Side-chain swaps in a minibinder for a lysine decarboxylase family protein

The starting design is a helical minibinder of 88 residues that lays its first two helices against a lysine decarboxylase family protein from Burkholderiaceae. All structures and binding effects described here are computed, not measured.

Target sequence: MFLQTGANMPLPNKIDKQLRRLIEIQAGPHRNPQPVGIIGPSICDEACRSAAYKVASVLASAGVPIVCGGRGGVMEAACHGAYDMGGMTIGILPEEDRRNANKYVTLALPTGIGEIRNVLIVRGSVCVVAIGGGMGTLSEMALGVKWGKAVFTLYEEFNLPGAQAAESTDQLLGWVIEYLVRESDAKLQ

Starting binder: GFEEWLKKIDKFTKSLRKEVEHEAEEARKKGKSPKEVAEAALKLIDDGLQNIILVINIQVPDPKEAQALIEKFEKGADEIRKEVKEAS

Backbone model:
């Protein structure tokens, strides 16, 4: 029931219109199959967990896959939110097998290359959404900025130049949805 | 500038120390041996170094300044490694 999205998340009217546009795009012949990267620490508080869940839930309801490191904390919360909406959750794992993937990963990709697998998450993402902080999250944000990808953040304290810091989950969502619609519209024309 | 980055490196070193101490405590609660605790802590230090070196190389355009910042963080990480080895 993607047309009745936001079951857990009422959104402002302007965002609601953009979300309906995104749903329409993703259901049609010009669907973008590339995922949004959701990054953040393996251990997180309830605010980060709730934000990650909500963001991923809304994106999944619009038919947008997510990609992450496939482990705990923010990654698990994002996968959980997307999973609950029947969405695709791609976990790019540092290990050689899938055993440590969180239970909400639908497509696990073990790499065996350890922490450096973070470059694959960023490279594969349409844009990067960082929730919370940490040195690994910061390195992924820096890669995104370096490679000219949009980097949107929430609850990130370092204020990395080039990243766009939101003040709330709703603002973060609004920016991501607007970005995805703009990217899809640009490809059509 | 460079002076702001020196302060950031100090913050990264403090954050790394706290993360290592936290993980060591959690591993001890799970009954891990002192050797297992030390190995996990050293892995965290190595990963943190790798991550921050990458950030410095991306964000600090002057190579001499970047190298100085990296060396400063490496020294901080080495101090934490010594503490981990002495505790094991």
């Amino acid at each position: 029931m993607f047309l009745q999205t936001g079951a857990n998340m009422p959104l402002p009217n302007k965002i609601d219109k953009q979300l309906r546009r995104l749903i329409e795009i993703q259901a049609g012949p010009h669907r973008n199959p590339q995922p949004v990267g959701i990054i953040g620490p393996s251990i997180c508080d309830e605010a980060c967990r709730s934000a990650a869940y909500k963001v991923a839930s809304v994106l999944a309801s619009a038919g947008v896959p997510i990609v992450c490191g496939g482990r705990g904390g923010v990654m698990e919360a994002a996968c959980h939110g997307a999973y609950d909406m029947g969405g695709m959750t791609i976990g790019i794992l540092p290990e050689e097998d899938r055993r440590n993937a969180n239970k909400y990963v639908t497509l696990a990709l073990p790499t065996g290359i350890g922490e450096i697998r973070n470059v694959l998450i960023v490279r594969g993402s349409v844009c990067v959404v960082a929730i919370g902080g940490g040195m690994g999250t910061l390195s992924e944000m820096a890669l995104g900025v370096k490679w000219g990808k949009a980097v949107f953040t929430l609850y990130e304290e370092f204020n990395l130049p080039g990243a766009q810091a939101a003040e709330s989950t709703d603002q973060l969502l609004g920016w991501v949805i607007e970005y995805l619609v703009r990217e899809s519209d640009a490809k059509l024309q | 500038g460079f002076e702001e980055w020196l302060k950031k490196i100090d913050k990264f070193t403090k954050s790394l120390r706290k993360e290592v101490e936290h993980e060591a405590e959690e591993a001890r609660k799970k009954g891990k041996s002192p050797k297992e605790v030390a190995e996990a802590a050293l892995k965290l230090i190595d990963d943190g170094l790798q991550n921050i070196i990458l950030v410095i190389n991306i964000q600090v355009p002057d190579p001499k300044e970047a190298q100085a910042l990296i060396e400063k963080f490496e020294k901080g990480a080495d101090e934490i490694r010594k503490e981990v080895k002495e505790a094991s």

From the binder's first helix, Lys8, Phe12 and Leu16 cover a hydrophobic patch formed by target Met135, Leu138 and Phe158. The second helix runs along the target's surface from Met135 to Lys146, with binder Asn51 making hydrogen bonds among mostly nonpolar contacts. Each mutant is built on and compared with the reference, meaning the best design so far.

Is predicted binding tighter or looser after V55F/I58T? Binder Val55 rests on target Leu138 and Ser139, and binder Ile58 on target Ala142, Leu143 and Lys146. Much looser. The phenylalanine adds target Ala142 and Phe158 to its contacts, while the threonine keeps only Lys146. Crowding at 55 or lost hydrophobic cover at 58 could be responsible.

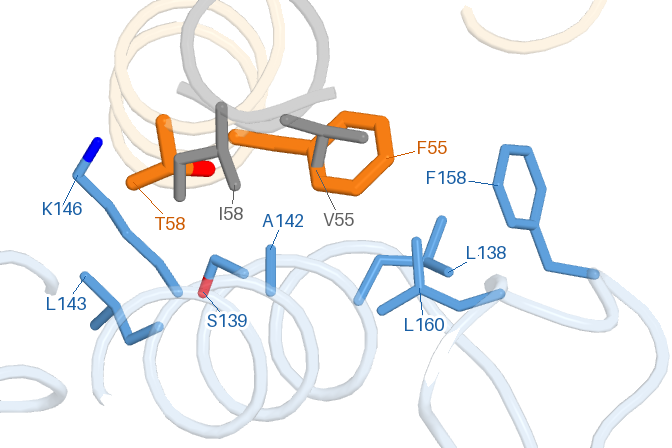
V55F/I58T near target Leu138, Ser139, Ala142 and Lys146, with old side chains gray, new ones orange and target residues blue. Only one of the repeated predictions is pictured each time, with dashes for its possible hydrogen bonds; the discussion ignores those that don't recur across predictions.

Is N51F expected to raise affinity? Binder Asn51 hydrogen-bonds to target Glu115 and Ser139 and lies against Met135 and Gly136. No, predicted affinity falls sharply, and the binder cannot be placed reliably. A phenyl ring cannot make those hydrogen bonds and is probably too large for the space.

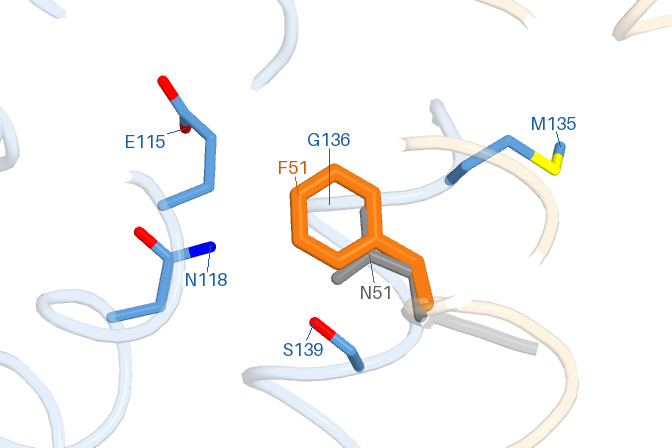
N51F beside target Glu115, Met135, Gly136 and Ser139.

Does predicted binding go down with K8H/E19P? In the binder's first helix, Lys8 leans on target Phe158, and Glu19 grazes target Met135. Yes, a long way, leaving no dependable model of the complex. Proline may disrupt the helix, and histidine lacks lysine's reach, but their effects cannot be separated here.

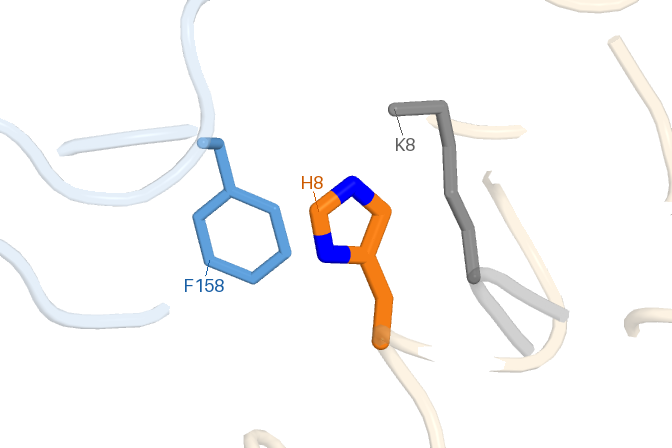
K8H beside target Phe158.

Is F12W/I58F enhancing, neutral or detrimental for computed affinity? Binder Phe12 touches target Leu138 and Phe158, while binder Ile58 covers target Ala142, Leu143 and Lys146. Strongly detrimental. The binder's position becomes uncertain. Both swaps enlarge side chains already in contact, so one or both may overfill the interface.

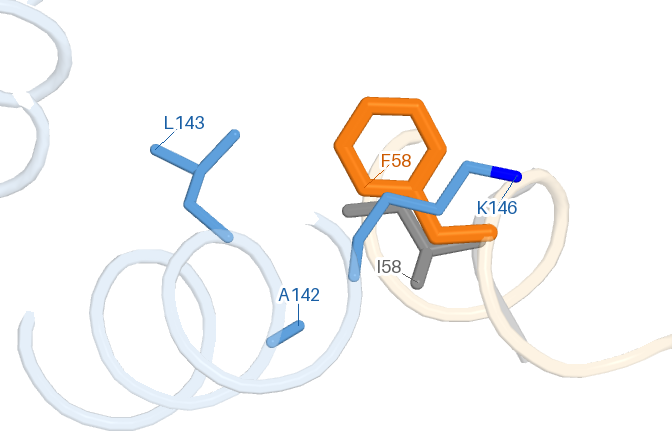
I58F with target Ala142, Leu143 and Lys146.

Does E19F/E23W lose or gain affinity in the prediction? These first-helix glutamates sit at the rim, just brushing target Met135 and Ile43, respectively. It loses a great deal, and no convincing bound arrangement emerges. The faint original contacts do not explain so large a drop, though replacing two charges with aromatic rings greatly alters the helix surface.

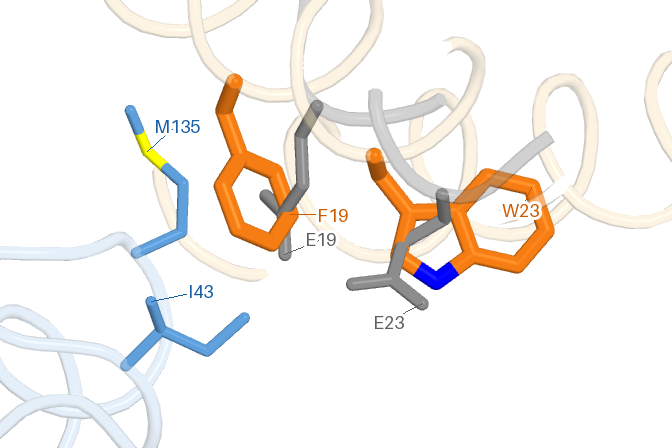
E19F/E23W near target Ile43 and Met135.

Does modelled binding get worse or better with I52M? Binder Ile52, in the second helix, sits against target Met135. Worse. The methionine keeps that contact, while binder Phe12 also reaches target Met135 and binder Asn51 loses touch with target Gly136. The branched isoleucine may hold the local packing in place better than a longer, flexible chain.

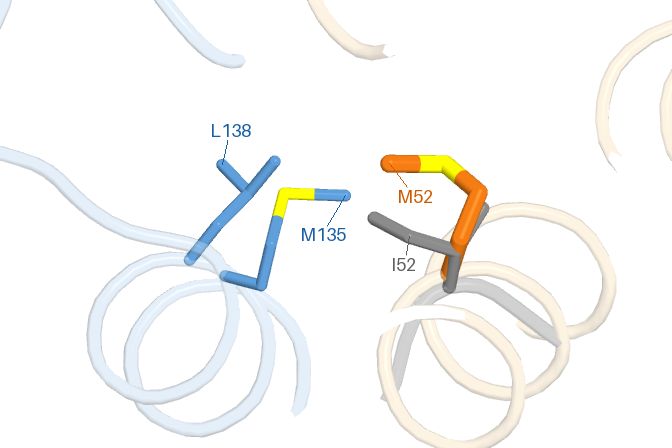
I52M beside target Met135 and Leu138.

Should we expect tighter or looser binding after N51L/V55R? Binder Asn51 bonds to target Glu115 and Ser139, and binder Val55, a turn away, meets target Leu138 and Ser139. Far looser, by prediction, with no trustworthy placement of the binder. Leucine gives up the hydrogen bonds and arginine brings a long, charged chain into a snug site, so either could be costly.

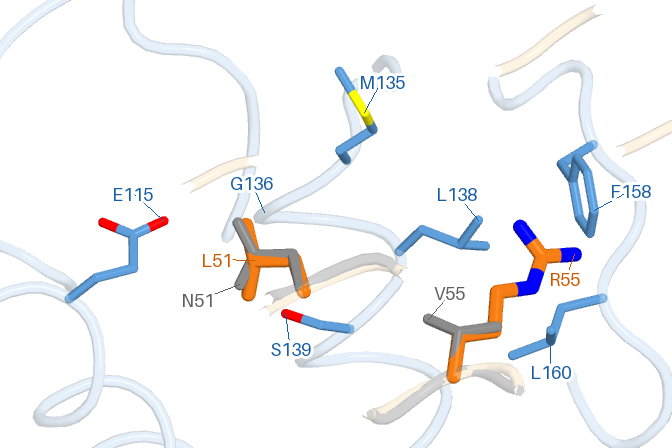
N51L/V55R laid onto the reference's pose, near target Glu115, Met135, Leu138 and Ser139.

Does F12D improve computed affinity? Binder Phe12 projects from the first helix onto target Leu138 and Phe158. No, it reduces it greatly, and how the two proteins would meet is unclear. The likely cost is trading a hydrophobic ring for a short carboxylate that prefers water to these nonpolar neighbors.

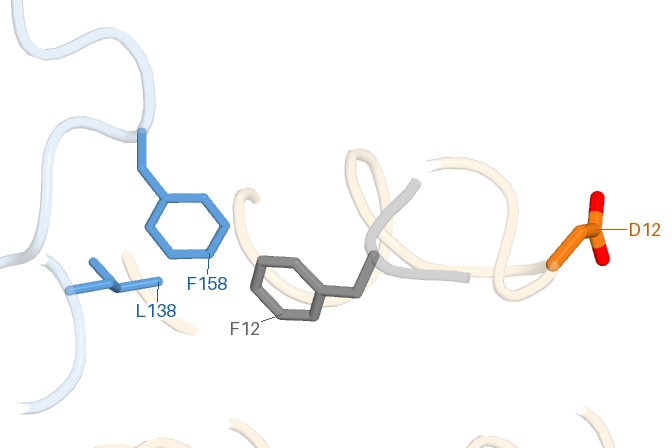
F12D superimposed on the reference's pose, with target Leu138 and Phe158.

After F12M/H22Y, does predicted binding go down? Binder Phe12 lies on target Leu138 and Phe158, and His22, farther along the same binder helix, hardly reaches target Ile43. No, it goes up instead, and this mutant becomes the reference.

Binder Met12 keeps both partners and adds target Met135, which binder Leu16 lets go, while binder Tyr22 settles against target Ile43. Nearby, binder Lys8 gains a hydrogen bond to the backbone of target Asn159, and binder Lys11 bonds to the backbone of target Glu157 and touches Phe158. Flexible methionine may fit the patch better, and tyrosine may extend the interface, but neither can be credited alone.

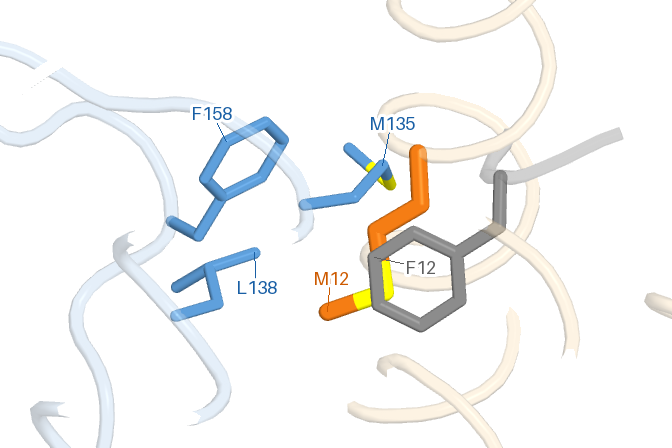
F12M among target Met135, Leu138 and Phe158.

Is the predicted effect of I58L enhancing, neutral or detrimental? Binder Ile58 meets target Ala142, Leu143 and Lys146. Neutral, so the reference keeps isoleucine. Leucine touches the same residues, suggesting that this site accepts different branching when size and hydrophobicity are preserved.

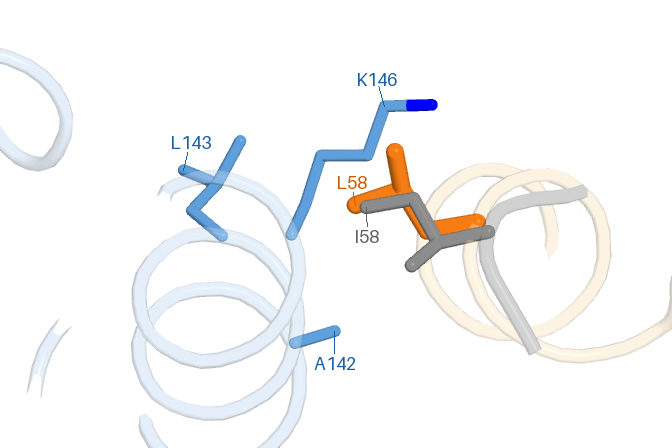
I58L with target Ala142, Leu143 and Lys146.

Does F73K lose or gain modelled affinity? Binder Phe73 belongs to the third helix and only skims target Met135. It loses heavily, and the complex can no longer be modelled with confidence. So slight a contact explains little. The ring may instead support the binder's own core, where a charged lysine would be poorly tolerated.

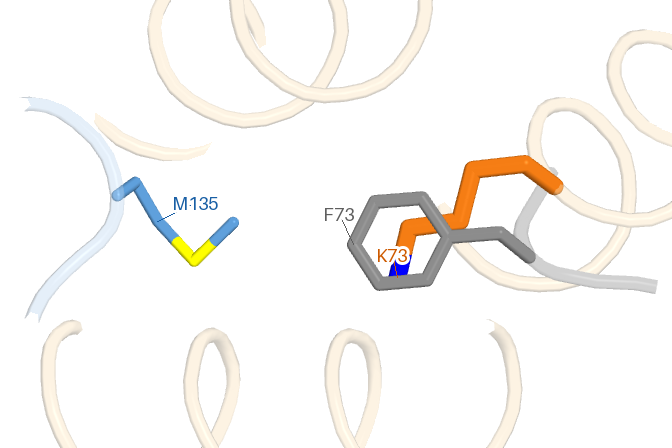
F73K near target Met135.

Is binding expected to get worse or better with Y22T/Q59R? Binder Tyr22 rests on target Ile43, while binder Gln59 touches target Leu160 and hydrogen-bonds to the backbone of Pro161. Worse, most likely. Those contacts survive and others appear, including arginine against target Pro161, although binder Lys8 loses its bond to target Asn159. The contacts give no clear explanation, and either the lost ring or the added charge could matter.

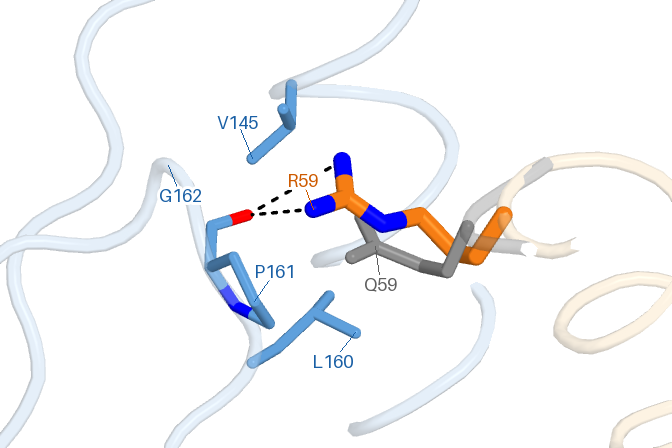
Q59R beside target Val145, Leu160 and Pro161.

Is computed binding tighter or looser after K8L? In the reference, binder Lys8 hydrogen-bonds to the backbone of target Phe158 and Asn159. Much looser. Leucine lies against target Phe158, but its side chain cannot donate a hydrogen bond. This suggests that the polar attachment to the target loop is worth more than a nonpolar contact in its place.

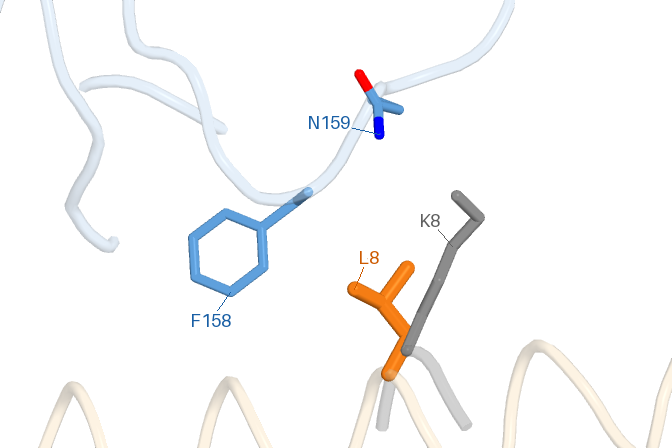
K8L beside target Phe158 and Asn159.

Is Q59Y predicted to raise affinity? Binder Gln59, late in the second helix, contacts target Leu160 and bonds to the backbone of Pro161. Yes, predicted affinity improves, and the swap joins F12M/H22Y in the reference. Tyrosine keeps both interactions and also lies against target Ala142, Val145 and Pro161. Its ring probably fills the space between the target's helix and loop, adding nonpolar contact without sacrificing the hydrogen bond.

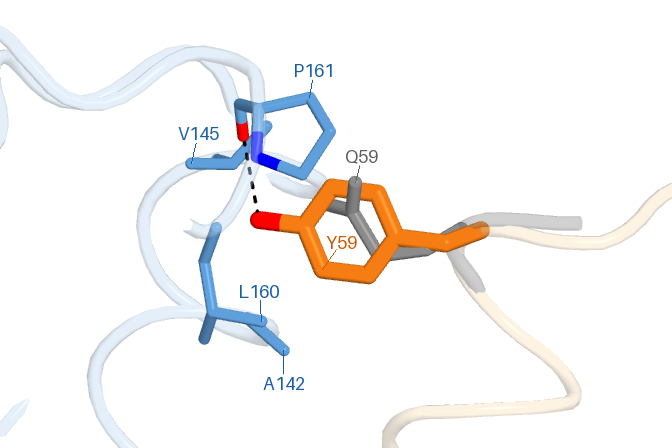
Q59Y among target Ala142, Val145, Leu160 and Pro161.

Does modelled binding go down after S15I? Binder Ser15, in the first helix, makes only glancing contact with target Met135 and Phe158. No, it stays about level, and serine is retained. Isoleucine makes fuller contact with both, and binder Glu19 bonds to the backbone of target Met135, but binder Lys8 loses its bond to target Asn159. The gains and the loss may cancel.

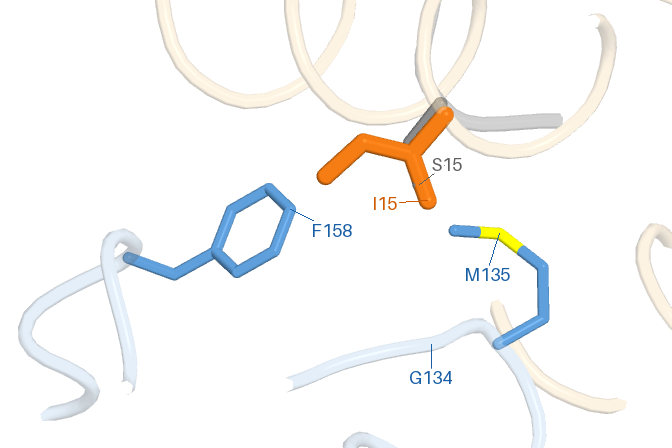
S15I near target Gly134, Met135 and Phe158.

Is K8D/L54R enhancing, neutral or detrimental for predicted affinity? Binder Lys8 holds the backbone of target Phe158 and Asn159, and binder Leu54 covers target Leu143. Severely detrimental. Aspartate finds no lasting partner, and arginine bonds to target Ser139 instead of covering Leu143. The first helix seems to shift, as binder Trp5 replaces binder Met12 on target Leu138 and Phe158. Losing the lysine could be enough, given K8L, so the arginine's share is unknown.

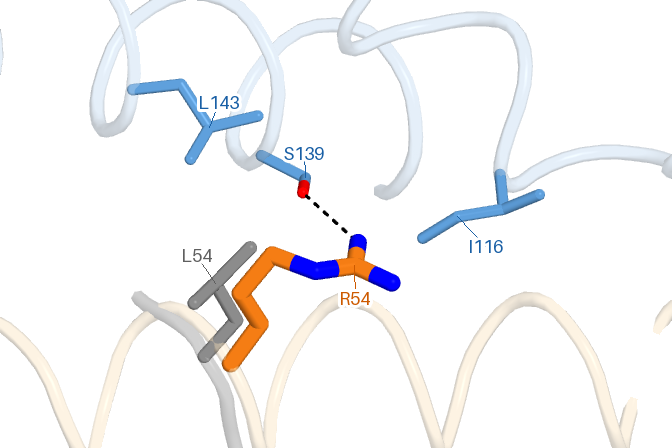
L54R with target Ile116, Ser139 and Leu143.

Does E19K lose or gain computed affinity relative to the reference? Binder Glu19 is only just within reach of target Ile43 and Met135. It loses. Lysine merely brushes target Ser42, and binder Ile52 gives up a contact with target Leu138. Reversing the charge may subtly change how the binder sits, though these sparse contacts do not establish a cause.

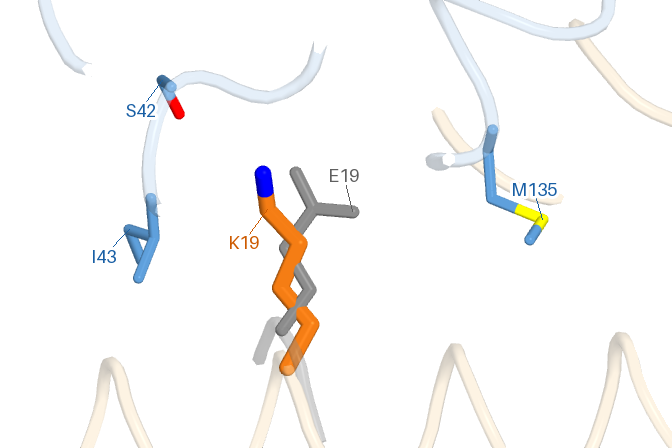
E19K near target Ser42, Ile43 and Met135.

Does predicted binding get worse or better with S33D/N51A? Binder Ser33 lies in a loop with no consistent target contact, while binder Asn51 bonds to target Glu115 and Ser139 and touches Met135. Worse. The aspartate also stays clear of the target, alanine retains only target Met135, and binder Ile52 parts from target Leu138. The missing hydrogen bonds are the likelier cause, although a contribution from S33D cannot be excluded.

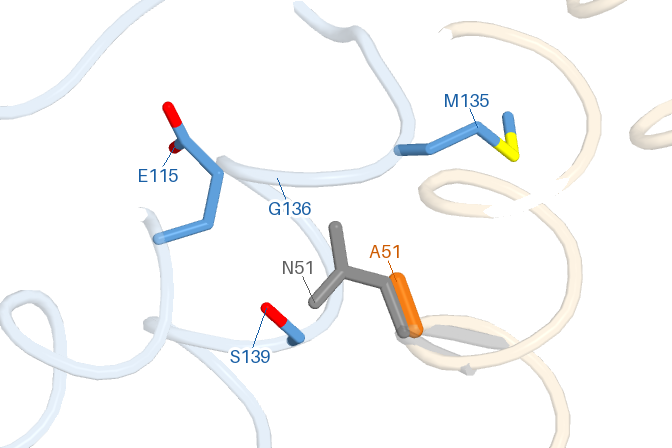
N51A beside target Glu115, Met135, Gly136 and Ser139.

The best design overall carries F12M/H22Y/Q59Y. It is predicted to bind far better than the starting design, and its interface is modelled with confidence.

Its sequence: GFEEWLKKIDKMTKSLRKEVEYEAEEARKKGKSPKEVAEAALKLIDDGLQNIILVINIYVPDPKEAQALIEKFEKGADEIRKEVKEAS

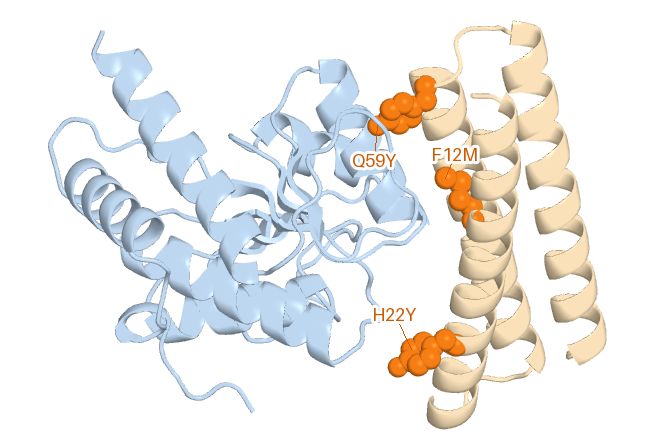
The whole complex, with the target pale blue, the binder pale orange and the side chains changed by F12M/H22Y/Q59Y as orange spheres.

Against this target, the predictions favor a binder that covers the hydrophobic surface around target Met135, Leu138 and Phe158 and hydrogen-bonds to the loop backbone from target Glu157 to Pro161. On the binder's first helix, that means a long hydrogen-bond donor, lysine, at 8, accompanied by Lys11, and a hydrophobic residue at 12. Binder Met12 is favored together with Tyr22, which reaches target Ile43.

On the binder's second helix, the predictions favor a compact, polar asparagine at 51 for target Glu115 and Ser139, and the existing branched aliphatic residues at 52, 54, 55 and 58, with leucine serving about as well as isoleucine at 58. Position 59 suits tyrosine, which combines a broad ring with a hydrogen bond to the target backbone.

They disfavor extra bulk in the closely fitted middle of the interface, charge in place of the hydrophobic residues at binder positions 12 and 73, charge reversal at binder Glu19, and swaps that remove the hydrogen bonds of binder Lys8 or Asn51. Added contacts alone do not ensure better predicted binding, and they seem most useful when the existing hydrogen bonds stay intact.